# Side-chain chemistry at an antibody interface with a winged helix protein

A surface that mixes charged side chains, aromatic rings and exposed backbone poses a difficult chemical problem: a binder must cover its nonpolar parts while compensating the polar groups it strips of water. Here that surface belongs to a winged helix DNA-binding domain-containing protein from Actinomycetes, and the binder is an antibody Fv. All structures and binding changes described are computational predictions rather than experimental observations.

Target sequence: MVEVRGWTSPDAWILASITTSRRGSTLSRVIGTADAFNHGIPSRDQLASSFGALIDAGLVDVTDGRFRLTRNGKRIRKTWRGGAFEWGQVLPRLEPIPRSSREYPLTSEEWQRAYDEYYPPERRSR

Starting design: VH: QVQLVQSGAEVKKPGSSVKVSCKASGGGFSKYAIGWVRQAPGQGLEWMGVIIPIFEIIDYPQRFQGRVTITADESTATAYMELRSLRSDDTAVYYCAREEEGPHYSSRFGYWGQGTLVTVSS VL: DIQMTQSPSSLSASVGDRVTITCRASDMINNYLNWYQHKPGEAPKLLIYSASNLQTGVPSRFSGSGSGTDFTLTINNLQPEDFATYYCQQYLTLVLSFGGGTKVEIK

Here is the predicted structure of the unmutated complex.
């Protein structure tokens, strides 16, 4: 039995961590932005789950190792309502959209390499 | 050694704008948060916004939305803060600050510029 | 935006005293709170990070405690160089905010 679950705060966190620029975000930059926004490193499992659902919903595209917001993704990520950026406002905008349970194919090795690029050993020793 | 050197004091008229520079030394400029803080006479510290160049993050408090622009030039390791539509109550000392090296982006601002006095008077 | 309420706004103390300053957040900020010292004519100085961690080079007579919404900065054995204004600063989000400050004056 497969339950269709709604969007979660972690999903909003991951969506908000993708740049709006046309260049898109490498996985390393998604991890670093997520850390800056929410004081934590998203796990491989969280990223696989969130990216899979966001791609299925037509909010995120992936090409050449970069995650990009689609036009619909940019609309959902938009957090300004006469105030400062706050990623927590993304979740209510996701809620009307159906969420899939498909996972994005992300290996532990790919995750570890992206993490090490974001936060290499020399920075960690400080 | 990390040092932040700001541009010199300025005297401005109401309605004009000011752009304060903050040149950082010590390498790794794009990887660190640079924040801007001001203190008006007799007042406490007031947060104005942040830039983290490598993540293309720029953020401002609601009260400064539309009036402040924070930018960075990675080639010169210099951050800028521009405040527009100046009023007399914008008279303050303006500081830039850079976060400490460390395990996470903790907004631990251990490196500070010397401050830039901006005086707004008619 | 998260409001930080700091008390007292000022206090008078003598060298050798123990001083306690409190800071209350309008929302849960866990341990995402820093303390700064600010003296006239100088840039602010980071003292405590993550609520309770002493910044390198800061004397051990400074300590921080608390989590959630209520935080305390304690200065033991107050020294002449400790007369300054102290600020808490939350960083739960990138829209930071400072407390109103506590001015510690010589009695």
């Amino acid at each position: 039995m497969v339950e269709v679950r709604g969007w979660t705060s972690p999903d909003a966190w991951i969506l908000a961590s993708i740049t709006t620029s046309r260049r898109g975000s490498t996985l390393s930059r998604v991890i670093g932005t997520a850390d800056a926004f929410n004081h934590g490193i998203p796990s491989r499992d969280q990223l696989a789950s969130s990216f899979g659902a966001l791609i299925d919903a037509g909010l995120v595209d992936v090409t050449d190792g970069r995650f990009r917001l689609t036009r619909n993704g940019k609309r959902i990520r938009k957090t300004w309502r006469g105030g400062a950026f706050e990623w927590g406002q993304v979740l209510p905008r996701l809620e009307p959209i159906p969420r899939s349970s498909r996972e994005y194919p992300l290996t532990s090795e790919e995750w570890q390499r992206a993490y090490d690029e974001y936060y290499p050993p020399e920075r960690r020793s400080r | 050694q990390v040092q932040l050197v700001q541009s010199g004091a300025e005297v401005k008229k109401p309605g004009s704008s000011v752009k304060v520079s903050c040149k950082a030394s010590g390498g790794g400029f794009s990887k660190y948060a640079i924040g801007w803080v001001r203190q008006a006479p007799g007042q406490g510290l007031e947060w104005m916004g942040v830039i983290i160049p490598i993540f293309e993050i720029i953020d401002y408090p609601q009260r400064f939305q539309g009036r402040v622009t924070i930018t960075a030039d990675e080639s010169t390791a210099t951050a800028y803060m521009e405040l527009r539509s100046l009023r007399s109550d914008d008279t303050a000392v303006y500081y830039c600050a850079r976060e400490e090296e460390g395990p996470h982006y903790s907004s631990r601002f251990g490196y500070w510029g010397q401050g830039t006095l901006v005086t707004v008077s008619s | 935006d998260i409001q930080m309420t700091q008390s007292p706004s000022s206090l008078s103390a003598s060298v050798g005293d123990r001083v306690t300053i409190t800071c209350r957040a309008s929302d849960m900020i866990n341990n995402y709170l820093n303390w700064y010292q600010h003296k006239p004519g100088e840039a602010p100085k980071l003292l405590i990070y993550s609520a309770s961690n002493l910044q390198t080079g800061v004397p051990s007579r400074f300590s921080g405690s608390g989590s959630g919404t209520d935080f305390t900065l304690t200065i033991n054995n107050l020294q002449p160089e400790d007369f300054a204004t102290y600020y808490c600063q939350q960083y739960l989000t990138l829209v930071l905010s400072f407390g109103g400050g506590t001015k510690v004056e010589i009695k």

Numbering runs sequentially along each chain. Binder residues are marked heavy or light, and all others belong to the target. At the start, heavy CDR-H2 lies against R29, G32, T33 and F37, heavy CDR-H3 reaches D35, Y118, Y119 and R123, and the light chain meets H39 and F37.

## 1. Heavy E56→D/H104→R

Once heavy E56→D/H104→R is in the sequence, predicted affinity is higher. In CDR-H2, heavy D56 keeps the glutamate's hydrogen bond to T19, packs against that residue and forms a salt bridge with R23. In CDR-H3, heavy R104 replaces the histidine's hydrogen bond to D35 with a salt bridge, still covers I41 and extends to Y118 and Y119. Arginine plausibly suits an acid flanked by rings, although the two changes are not tested separately. This mutant becomes the best design so far.

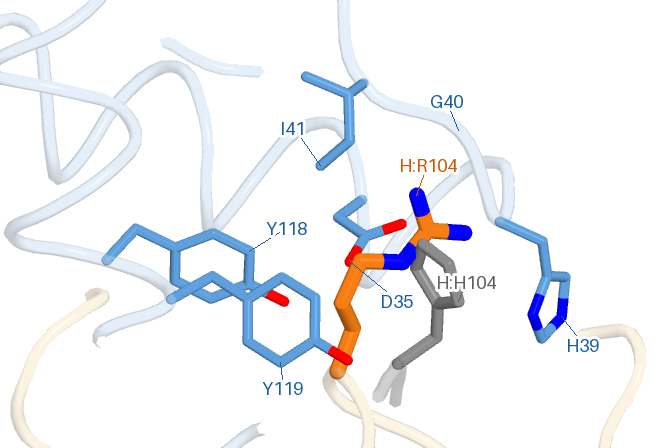
Heavy H104→R near D35, I41, Y118 and Y119, with the old side chain gray, the new one orange and target residues blue. Each close-up shows one of several predicted models, with close polar atoms joined by dashes; the description keeps to bonds found in a majority of the models.

## 2. Heavy D56→E/R104→Y

Predicted affinity for the heavy D56→E/R104→Y mutant falls sharply. Heavy E56 retains the bonds to T19 and R23, giving up only packing on T19. Heavy Y104 rests on D35 and I41, but lacks the salt bridge and the reach to Y118 and Y119. The missing positive charge is the likelier cause, and neither change is kept.

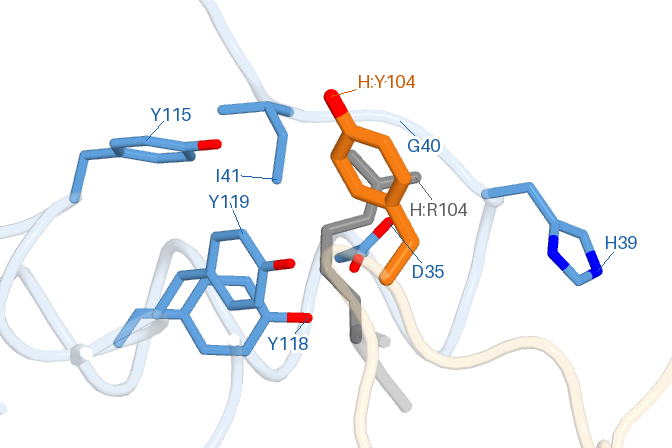
Heavy R104→Y with D35, I41, Y118 and Y119.

## 3. Heavy E100→G/R104→Y

Swap in heavy E100→G/R104→Y and the modelled binder ends up much weaker. Heavy E100, in CDR-H3, has no stable target contact, and glycine there only grazes R123. Heavy Y104 now lies against Y118 and R123, away from D35. Glycine may loosen the loop, but the lost salt bridge is common to this mutant and the previous one. Both changes are dropped.

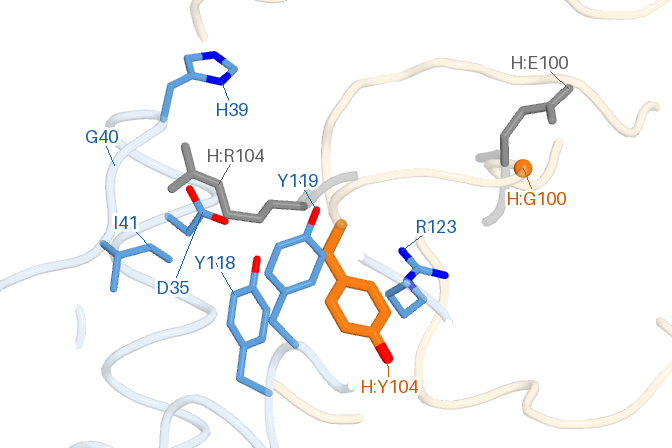
Heavy E100→G/R104→Y with D35, I41, Y118, Y119 and R123.

## 4. Heavy F55→M

With heavy F55→M in place, affinity is expected to be lower. The CDR-H2 phenylalanine spans R29, G32, T33 and Y118, whereas methionine reaches only G32 and T33. A flat ring probably covers the helix surface exposed at G32 better than a flexible chain does, and it can also lie against R29. Phenylalanine stays.

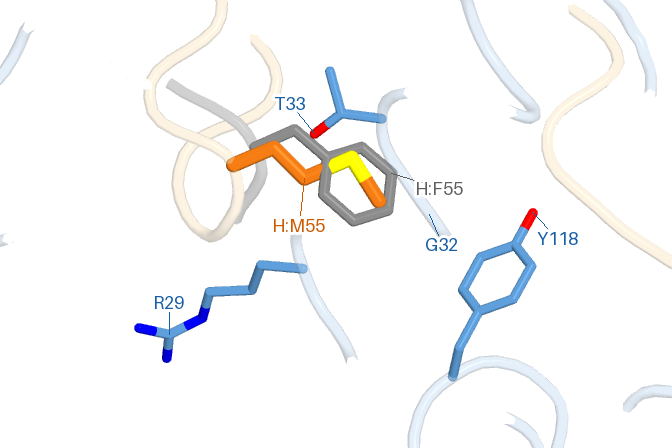
Heavy F55→M with R29, G32, T33 and Y118.

## 5. Light Y32→F

Predicted affinity for the light Y32→F mutant stays about the same. Either ring at this CDR-L1 position packs against H39, so the hydroxyl appears dispensable. The best design so far keeps its tyrosine.

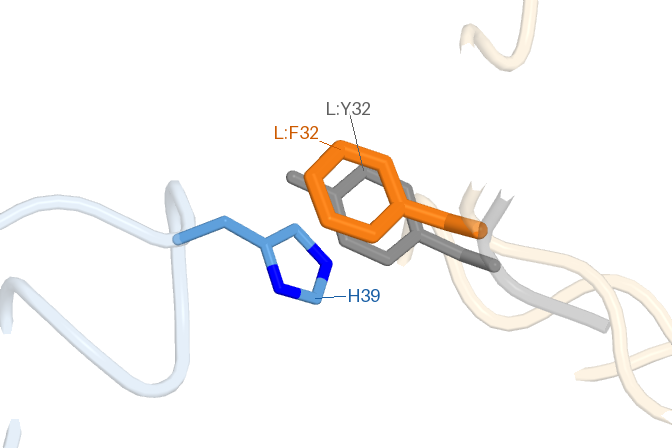
Light Y32→F beside H39.

## 6. Heavy F55→K/light L92→A

Swap in heavy F55→K/light L92→A and the computed binding is far weaker. No reliable bound arrangement emerges, so the new contacts cannot be read. Lysine removes the ring and would put a positive charge near R29. Light L92, in CDR-L3, bonds to H39 through its backbone, which alanine could also do in principle. Suspicion therefore falls on the lysine, without proof, and both changes are discarded.

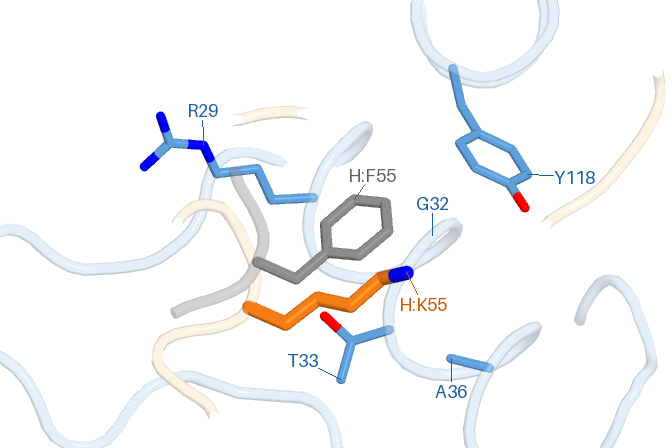
Heavy F55→K with R29, G32, T33 and Y118.

## 7. Light Y32→Q

Once light Y32→Q is introduced, predicted affinity is much lower. Glutamine still packs against H39, while heavy R104 loses its packing on D35. An amide may be a poor substitute for a ring against histidine, but the contacts do not fully explain so large a drop. Tyrosine is retained.

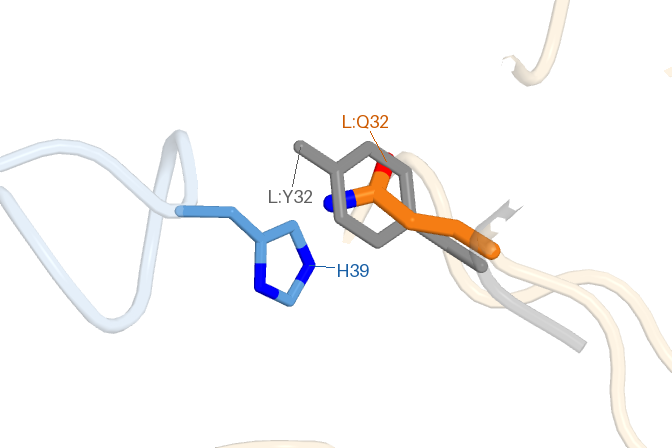
Light Y32→Q beside H39.

## 8. Heavy F55→Y/P103→G

Predicted affinity for the heavy F55→Y/P103→G mutant goes up. Heavy Y55 preserves ring packing on R29, G32 and T33, though neither it nor heavy R104 now packs on Y118. In CDR-H3, heavy P103 only brushes Y119, R123 and R126, whereas glycine makes a backbone hydrogen bond to R123, and heavy E101 gains one too. Removing proline plausibly frees the loop to present its backbone, but the credit cannot be divided. Both changes enter the best design so far.

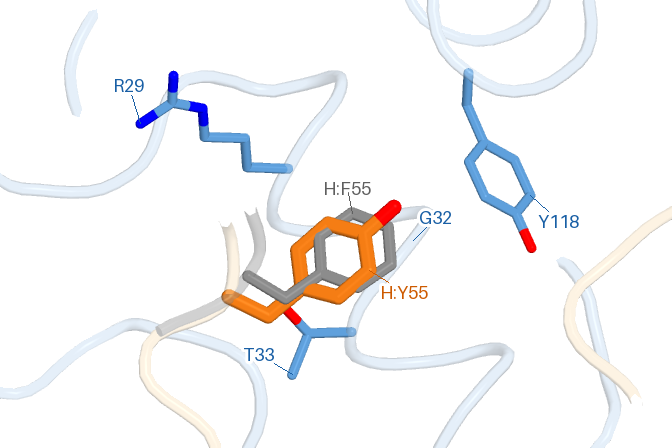
Heavy F55→Y with R29, G32, T33 and Y118.

## 9. Heavy G103→A/light Y32→S

Swap in heavy G103→A/light Y32→S and the binder is predicted to be weaker. Heavy A103 keeps the backbone bond to R123, while light S32 trades ring packing on H39 for a hydrogen bond. That trade seems unfavorable, although the alanine methyl might also restrict the loop. Neither change is carried forward.

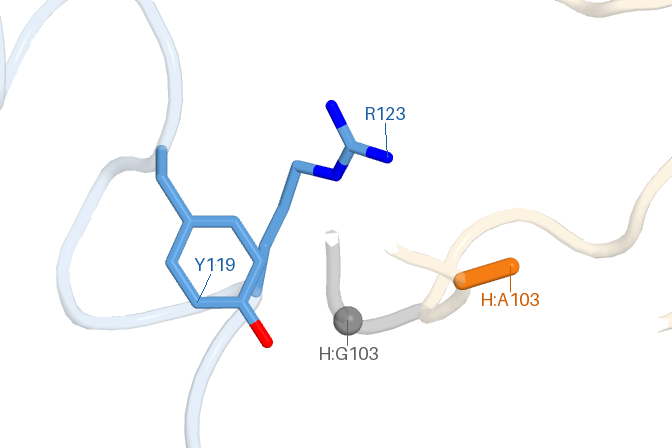
Heavy G103→A with Y119 and R123.

## 10. Heavy E101→Q/Y105→N

With heavy E101→Q/Y105→N in CDR-H3, modelled affinity is essentially unchanged. Heavy Q101 keeps the backbone bond to R123, which needs no side-chain charge. Heavy N105 gives up the tyrosine's packing on A36 and backbone bond to Y118, making only glancing contacts. Heavy R104 regains Y118, perhaps compensating. The best design so far stands.

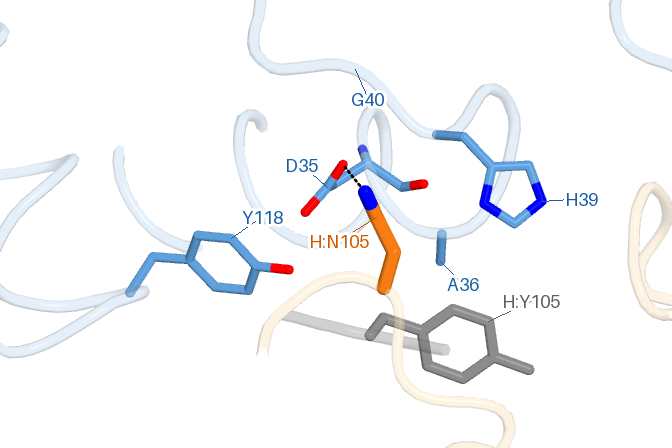
Heavy Y105→N with D35, A36, H39 and Y118.

## 11. Heavy Y55→D

Predicted affinity for the heavy Y55→D mutant drops steeply. Aspartate hydrogen-bonds to T33, but the packing across R29, G32 and T33 disappears and the binder shifts on the target. Despite the nearby arginine, this patch seems to need a broad ring more than a complementary charge. Tyrosine stays.

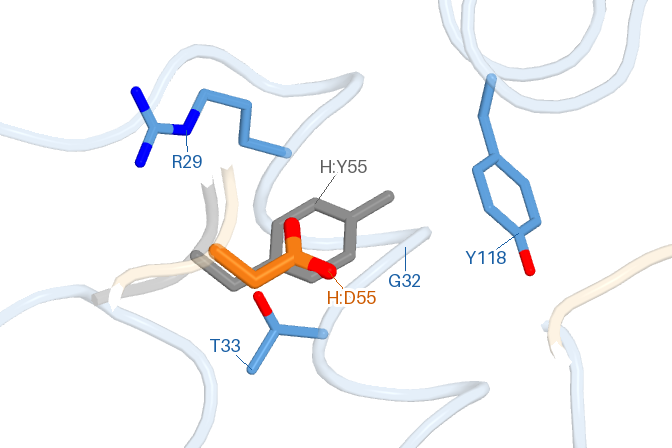
Heavy Y55→D with R29, G32 and T33.

## 12. Heavy R104→Y/light V95→S

Swap in heavy R104→Y/light V95→S and the expected binding is much weaker. Heavy Y104 packs on I41, Y118 and Y119 and hydrogen-bonds to Y115, yet forms no salt bridge with D35. In CDR-L3, serine barely reaches A84, against which light V95 packs, and heavy E101 loses its bond to R123. Heavy R104→Y is never tested alone, but its recurrence in large losses implicates it. Both changes are dropped.

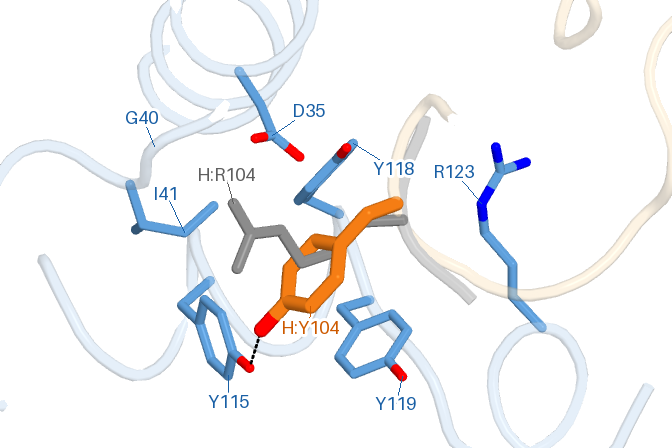
Heavy R104→Y with D35, I41, Y115, Y118 and Y119.

## 13. Light Y32→V

Once light Y32→V is in the sequence, computed affinity is lower. Valine makes no lasting contact with H39, presumably because it is too short, so hydrophobicity alone seems insufficient. The contacts leave unexplained why this loss is milder than with glutamine. Tyrosine remains.

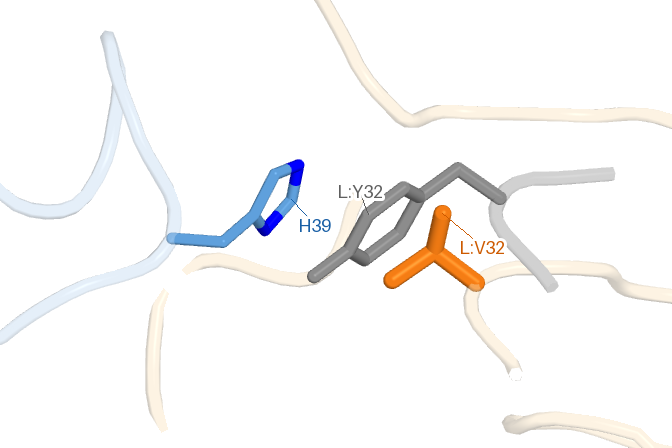
Light Y32→V beside H39.

## 14. Heavy S106→D

Predicted affinity for the heavy S106→D mutant rises. Neither residue at this CDR-H3 position holds a contact with the target. Nearby, heavy G102 gains a backbone hydrogen bond to Y119, and heavy Y105 exchanges its backbone bond to Y118 for packing. The effect is probably indirect, through loop shape or electrostatics, and the change is kept.

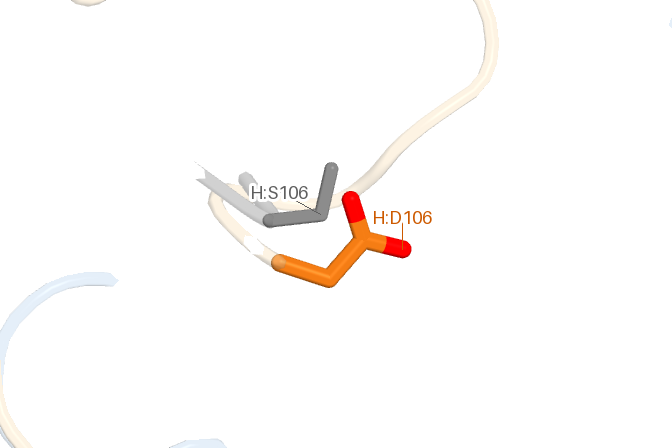
Heavy S106→D, with no target residue close enough to be drawn.

## The resulting design and the demands of the site

The best design overall carries heavy F55→Y/E56→D/P103→G/H104→R/S106→D and the original light chain. It is predicted to bind far better than the starting design, with a confidently modelled interface.

Final design: VH: QVQLVQSGAEVKKPGSSVKVSCKASGGGFSKYAIGWVRQAPGQGLEWMGVIIPIYDIIDYPQRFQGRVTITADESTATAYMELRSLRSDDTAVYYCAREEEGGRYDSRFGYWGQGTLVTVSS VL: DIQMTQSPSSLSASVGDRVTITCRASDMINNYLNWYQHKPGEAPKLLIYSASNLQTGVPSRFSGSGSGTDFTLTINNLQPEDFATYYCQQYLTLVLSFGGGTKVEIK

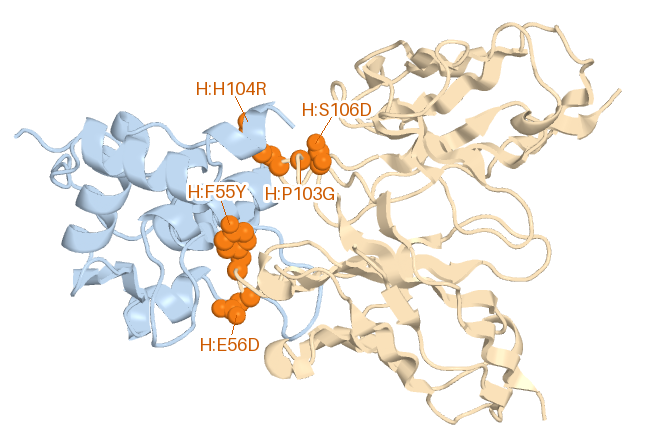
The final complex, with the target pale blue, the binder pale orange and side chains that differ from the start as orange spheres.

The predictions favor arginine at heavy 104, pairing with D35 and packing on I41 and Y119, together with aromatic rings at heavy 55, over R29, G32 and T33, and at light 32, against H39. Tyrosine or phenylalanine serves at either ring position. Heavy I57 and light L94 supply nonpolar cover for F37, and the backbones of light Y91 and L92 bond to H39, though these roles are largely untested.

The favored CDR-H3 offers its backbone to Y119 and R123, with glycine at heavy 103 and aspartate at heavy 106, while the side chains at heavy 101 and 105 appear more tolerant. Aspartate at heavy 56, bonded to T19, also belongs to the favored combination. The predictions argue against tyrosine at heavy 104 and against exchanging the rings at heavy 55 or light 32 for aliphatic, polar or charged side chains, even where the replacement gains a hydrogen bond.